User: What chemical problem does this site on a bacterial fluoroacetyl-CoA-specific thioesterase-like domain-containing protein pose for an antibody Fv?

Target: MEKPTEYTLTWEVTDEMTAKRIGSAGSKILSTPNMVALMEGAALELAKAYLDEGMTTVGAEIHCRHLAPTPVGMKVSATARLRSIERRKMWFDLEVFDEKGKCGEGSHLRIMVTPKGIQDKAGQ

Starting Fv: VH: QITLKESGPTLVKPTQTLTLTCTVSGFSSKVYFDHWIRQPPGKALEWLGVIDVLENQNYNAAFMSRLTITKDNSKNQVVLTMNNMDPVDTATYYCARYAFGPELEFYWGQGTLVTVSS VL: DIQMTQSPSSLSASVGDRVTITCKASQDIRKELAWYQQKPGKAPKLLIYDAPPKTTGVPDRFSGSGYGTDFTFTISSLQPEDIATYFCQQEDSFPNTFGQGTKLEIK

Predicted starting complex, target first:
Amino acid sequence: MEKPTEYTLTWEVTDEMTAKRIGSAGSKILSTPNMVALMEGAALELAKAYLDEGMTTVGAEIHCRHLAPTPVGMKVSATARLRSIERRKMWFDLEVFDEKGKCGEGSHLRIMVTPKGIQDKAGQ
Amino acid sequence: QITLKESGPTLVKPTQTLTLTCTVSGFSSKVYFDHWIRQPPGKALEWLGVIDVLENQNYNAAFMSRLTITKDNSKNQVVLTMNNMDPVDTATYYCARYAFGPELEFYWGQGTLVTVSS
Amino acid sequence: DIQMTQSPSSLSASVGDRVTITCKASQDIRKELAWYQQKPGKAPKLLIYDAPPKTTGVPDRFSGSGYGTDFTFTISSLQPEDIATYFCQQEDSFPNTFGQGTKLEIK
């Protein structure tokens, strides 16, 4: 049975996902930290297809280019594609689209860990 | 219990193509890497290449022009093809499966002798 | 490619001796180092991965340590059945290169 090589995670942008506003007026848009969280969430879900019971992954690197604003109420999707696996390293390519088009891109490194390895990798 | 078995032993003539098949049984990890490694008589192990669960290959640069690793998941087999064999390629060839699961294991086949001579 | 330099190339010791083999990587491989035992006519057997952890069933007398570029494999009290060639292998990146081996003999 073939394992999936991509996964798409979709959110609707909420007020809690926006950058802090100065004052009470103005447009609210998806913050870069929340775009990163969406990207990591997509990669995390994709990685699950490759994990035996009792294993997980931890994030080690993420590179994000936030290319366009996405307003509150708009859907935004991150697609993770598994580029390569090298021993315990899983590299992902990421693209982010909203209803207007591409709004982000990046890459992500996740490390496959066992329960013992989780103890050794505290803080990641 | 995992078992790996290489086909052979094999005698090939110089310039001919070697094909070795590794049959794997008794295995359940979701992420694994199938390696081919050789050992010339009395010498160190030489890493040849690997194929992963995504069927991506990585080859030792010294061999990559004549080396192909493929897999047949329906038969649980990993195949080494090496073109243009030369007497210096005489060695024991091993398949090995690295399993990255709850336990880290590198399982080796028994090895198969490949002799390249006229 | 990462070069793995192993020393000594051969070693002769008595039963009960402490045996130490070293392996040096040409660049930082963190803890990504394995040790193998190969008995004559047999395939290599993985003893140690990620520098110190042992695989299942490996006797307590075997141990490994190191981080970065310098790694050590130790047999605390040599037994007759430990006659073999021992190899290190880096697991950090492809190609996963091997040390040249250390042939261990009993006096």

Model: The site mixes hydrophobic side chains with loops rich in acids and arginines. A binder has to cover the nonpolar surface while accommodating charged groups that are costly to take out of water. All structures and binding outcomes here are predicted from models of the complex, not measured.

User: How does the starting Fv sit on it?

Model: Numbering is sequential along each chain, and binder residues are marked VH or VL. VH V31, L54 and F100 cover a patch that includes target Y50, M55, L82, I85 and M112, while VH F33 lies along target I85, E86 and R87. VH S29, K30 and P102 meet target D52. VL E32, D50 and E91 form salt bridges with target R87.

User: What happens with VH F33V + VH L104V?

Model: Computed binding goes down. VH F33 rests against target I85, E86 and R87, whereas VH L104 only grazes target R87 and R88. The mutant cannot be placed reliably, so its contacts are unknown. Valine may be too short to replace the ring, though either substitution could contribute.

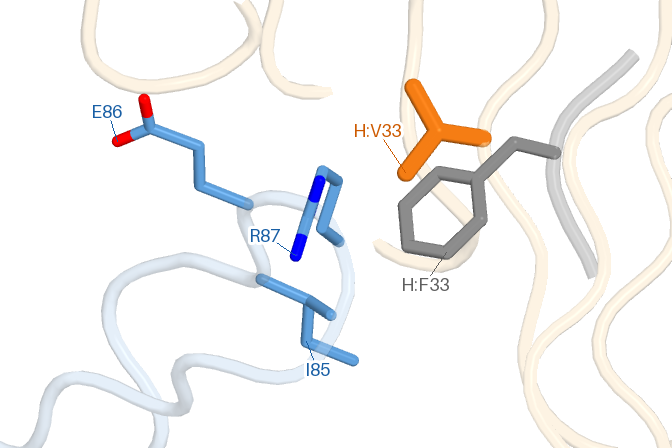
VH F33V beside target I85, E86 and R87, with the old side chain gray, the new one orange and target residues blue. In every panel, a dashed line is a polar contact in that particular model; the text counts only contacts that most of the models share.

User: And VH Q57K + VL K31D?

Model: Predicted affinity is essentially unchanged, so the starting design remains the current lead. VH Q57 has no consistent contact, and VL K31 sits near the like-charged target R88. Aspartate might relieve that repulsion, but the mutant's placement is too uncertain to tell.

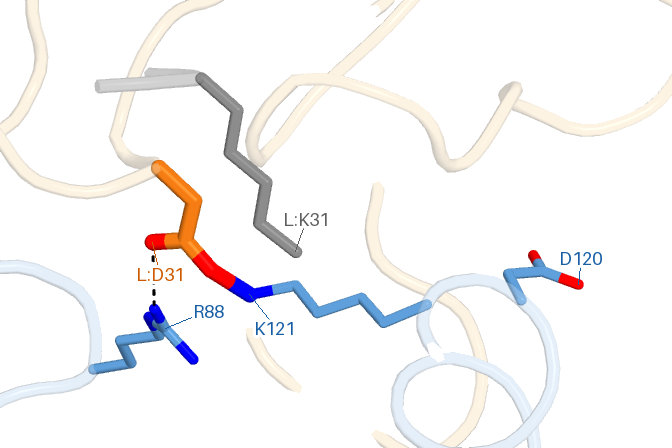
VL K31D with target R88, D120 and K121.

User: How does VH S29G + VH N56D fare?

Model: It underperforms in silico. VH S29 hydrogen-bonds to target D52, and VH N56 lightly brushes target R83 and S84. Glycine adds flexibility and aspartate adds charge, but without a dependable model of this complex the cause stays open.

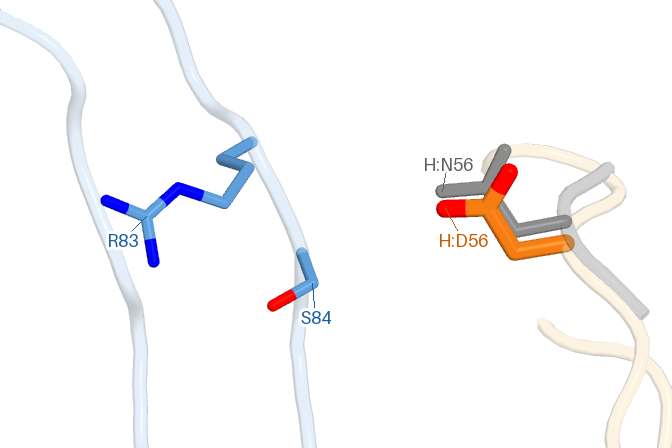
VH N56D next to target R83 and S84.

User: What about VH F100Y + VL E91L?

Model: Predicted affinity rises sharply, and this mutant becomes the current lead. The ring at VH 100 exchanges target M55 and M112 for R87 while staying against R88. VL L91 gives up the salt bridge to target R87 but still packs against it. VL E32 gains packing on that arginine as VH Y98 loses it.

Target R87 already has acidic partners, so it may be better served by nonpolar cover than by another carboxylate crowded beside it. That is an inference, and neither substitution can be credited alone.

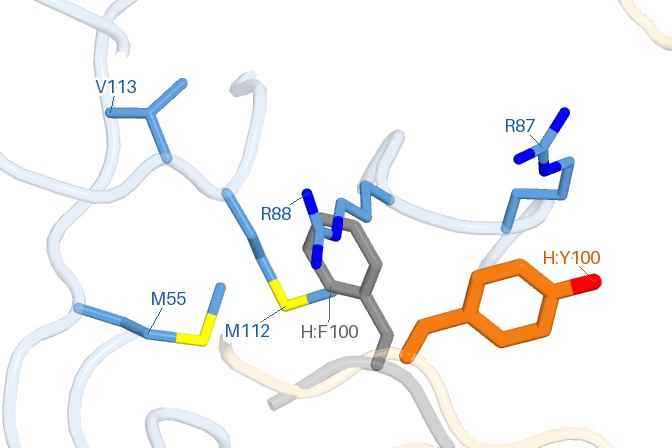
VH F100Y among target M55, R87, R88, M112 and V113.

User: On that background, what does VH V53E + VL L91I do?

Model: It comes out far behind in the prediction. In the current lead, VH V53 lies against target Y50 and VL L91 against target R87. No trustworthy arrangement emerges for the mutant. A charge beside the hydrophobic patch could be costly, as could isoleucine's different branching.

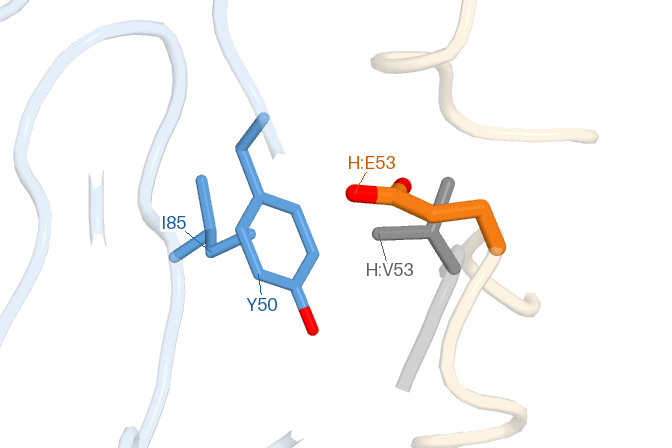
VH V53E laid onto the earlier design's pose, with target Y50 and I85.

User: And VH P102E + VL L91F?

Model: Computed binding drops steeply. VH P102 nestles against target D52 and M55, while glutamate merely skims target T114 and K116. VL F91 hardly reaches target R87, and VL E32 also loses its packing there. Looser contact in both regions plausibly accounts for the decline.

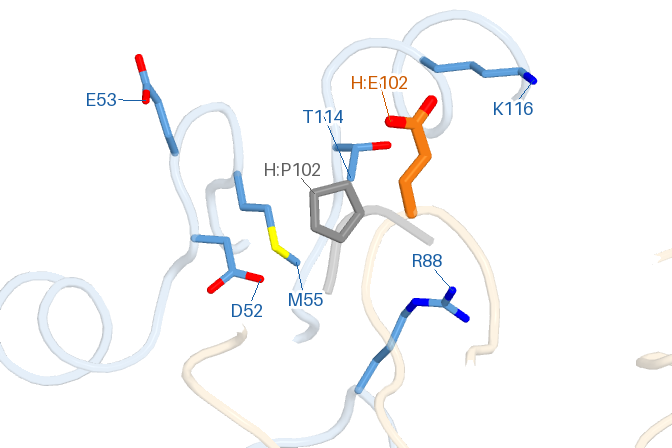
VH P102E with target D52, E53, M55, R88, T114 and K116.

User: What is predicted for VH L54W + VH P102A?

Model: The pair is computed to be strongly unfavorable. VH L54 fits against target Y50, L82, S84 and I85; tryptophan keeps Y50 and I85 but trades the others for K3. VH A102 loses proline's hold on target D52 and M55.

The binder also shifts. VH Y100 gains target M55 and M112, but VH K30 and V31 come away from target Y50, and VH V31 from M112. An oversized ring, the missing proline or both may drive that movement.

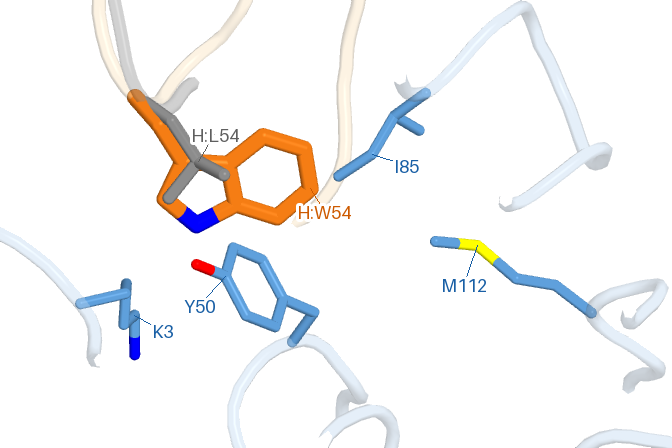
VH L54W with target K3, Y50, I85 and M112, the old binder laid onto the new pose.

User: How about VH S29I + VL D50N?

Model: Predicted affinity falls a long way. VH I29 replaces a hydrogen bond to target D52 with a glancing touch, and neutral VL N50 loses the salt bridge to target R87. New packing of VH K30 on target L51 and a backbone hydrogen bond from VL L91 to target R87 apparently do not compensate. The lost charge pairing may matter, but it is not tested alone.

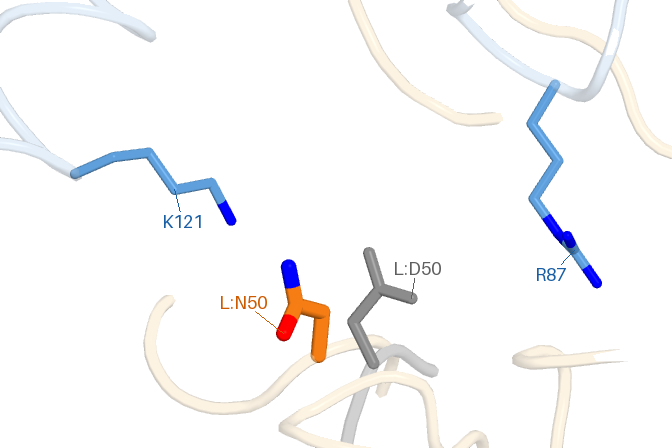
VL D50N with target R87 and K121.

User: What does VH L54I + VH L104P give?

Model: This mutant comes out behind in the prediction. VH I54 keeps target Y50 and L82 and adds T5, but leaves S84 and I85. VH P104 loses a faint contact with target R87 and R88. The decline comes despite VH Y98 engaging target R87 and VH Y100 reaching M55. Leucine's shape may suit the patch better, or the new proline may strain its loop.

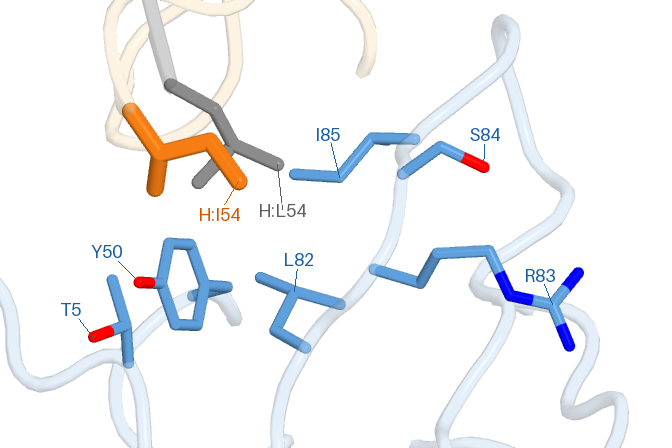
VH L54I among target T5, Y50, L82, R83, S84 and I85.

User: And VH P102S + VL L91I?

Model: It underperforms by a wide margin in silico. VH S102 only brushes target M55 and T114, where proline packs against D52 and M55. VL I91 still rests on target R87. The contacts point toward the loss of proline's rigid nonpolar ring, although a cost from isoleucine cannot be excluded.

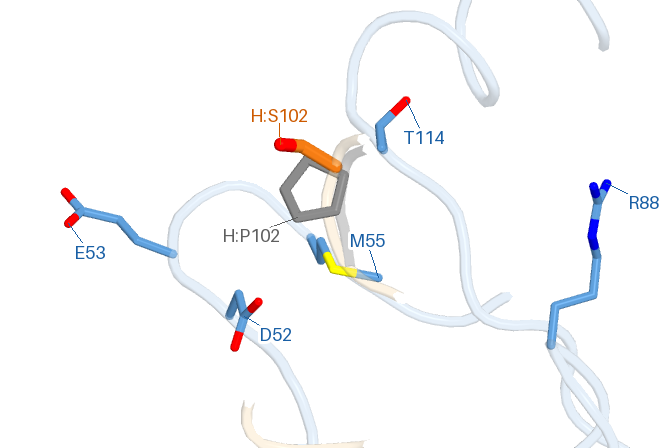
VH P102S with target D52, E53, M55, R88 and T114.

User: What happens with VH F33D + VL K31D?

Model: Computed binding goes down heavily. VH D33 hydrogen-bonds to the backbone of target R87 but gives up the ring's packing along I85, E86 and R87. VL 31, previously without a stable contact, now forms salt bridges with target R88 and K121. VL E32 and D92 pair with target K89, while VL E32 stops packing on R87. The added charge pairs seem unable to repay the lost packing, perhaps because water competes for them.

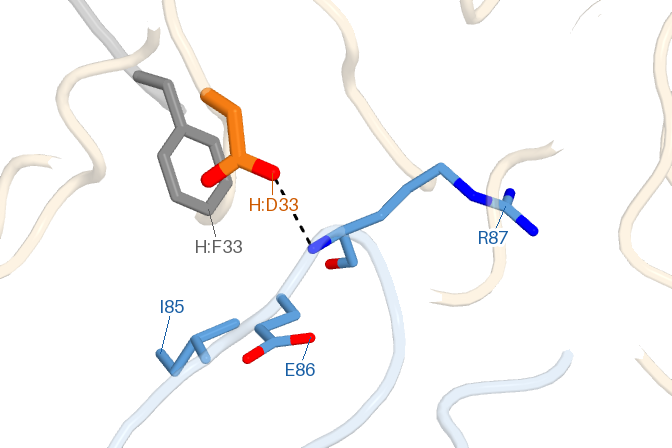
VH F33D beside target I85, E86 and R87.

User: How does VH D52G + VH L54Y compare?

Model: It is computed to be highly unfavorable. VH D52 only grazes target I85, while VH L54 sits on the hydrophobic patch. The mutant has no reliable placement, so crowding by tyrosine and loosening of the loop by glycine are only possibilities.

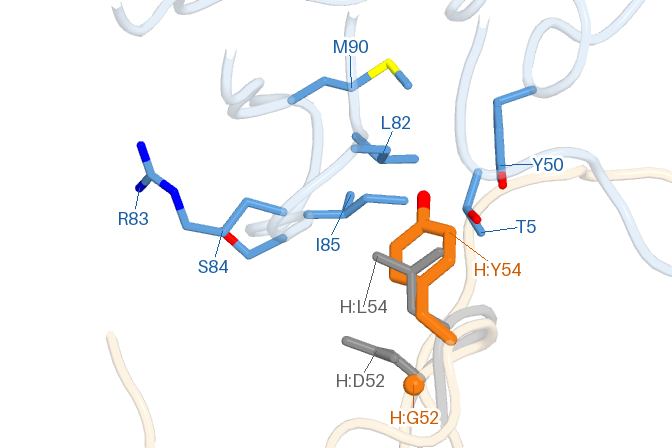
VH D52G + VH L54Y laid onto the earlier design's pose, with target T5, Y50, L82, R83, S84, I85 and M90.

User: What about VH S29R + VL N96Y?

Model: It outperforms the current lead in silico and takes its place. VH R29 packs against target D52 instead of hydrogen-bonding as serine does, and VH Y100 gains a backbone hydrogen bond to target R88. VL 96 has no persistent target contact before or after. A long positive side chain may suit the acidic loop, though no salt bridge is modeled, and VL Y96 could help indirectly.

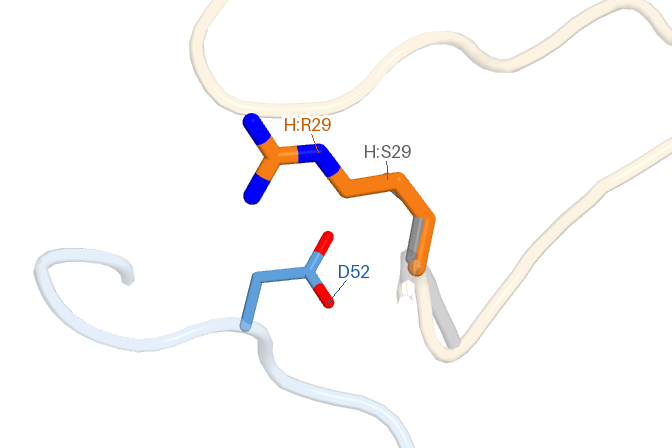
VH S29R next to target D52.

User: From there, what does VH F33E + VH V53A do?

Model: Predicted affinity falls sharply. Like aspartate, VH E33 swaps packing along target I85, E86 and R87 for a hydrogen bond to the R87 backbone. VH A53 keeps a light touch on target I85 but loses Y50. VH Y98 gains contact with target R87 and VH Y100 packs on R88, yet the backbone hydrogen bonds from VH Y100 and G101 to target R88 disappear. Again, an acid appears to be a poor replacement for the ring.

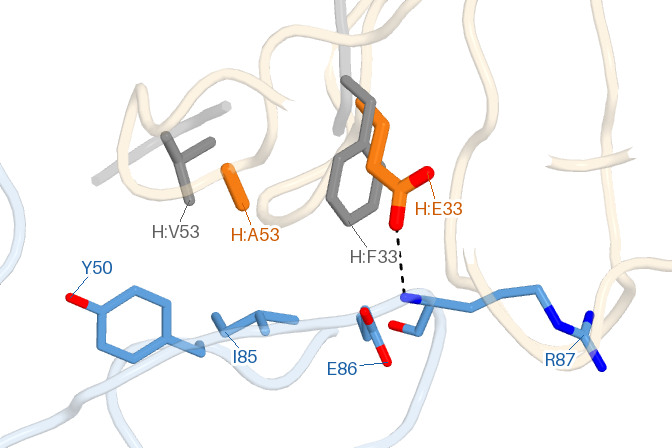
VH F33E + VH V53A with target Y50, I85, E86 and R87.

User: Which design is best overall?

Model: The one carrying VH S29R + VH F100Y + VL E91L + VL N96Y. It comes out far ahead of the start in the prediction, with a confidently modeled interface.

Its sequence: VH: QITLKESGPTLVKPTQTLTLTCTVSGFSRKVYFDHWIRQPPGKALEWLGVIDVLENQNYNAAFMSRLTITKDNSKNQVVLTMNNMDPVDTATYYCARYAYGPELEFYWGQGTLVTVSS VL: DIQMTQSPSSLSASVGDRVTITCKASQDIRKELAWYQQKPGKAPKLLIYDAPPKTTGVPDRFSGSGYGTDFTFTISSLQPEDIATYFCQQLDSFPYTFGQGTKLEIK

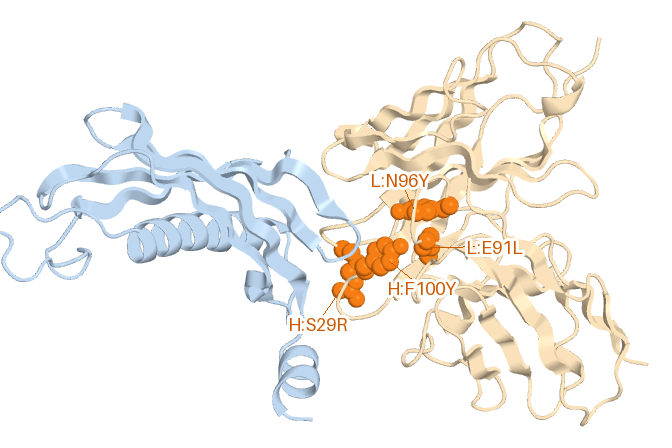
The whole final complex, with the target pale blue, the binder pale orange and side chains that differ from the start as orange spheres.

User: What does this target want from a binder?

Model: The predictions favor close packing, even around charged residues, although paired substitutions make each positional preference an inference. On the hydrophobic patch and neighboring strand, they favor aromatic VH F33 and aliphatic VH V31 and L54. Around target D52, they favor long, basic VH R29 and K30, with the compact ring of VH P102 also covering target M55. At target R87 and R88, they favor aromatic VH Y100 together with nonpolar VL L91, backbone hydrogen bonds from VH Y100 and G101, and an acid at VL E32. VL D50 also seems worth keeping.

Mutants fall behind in the predictions when they put valine or an acid at VH 33, enlarge or rebranch VH L54 or VL L91, or replace VH V53 or P102. Above all, the predictions argue against trading well-fitted packing for extra salt bridges.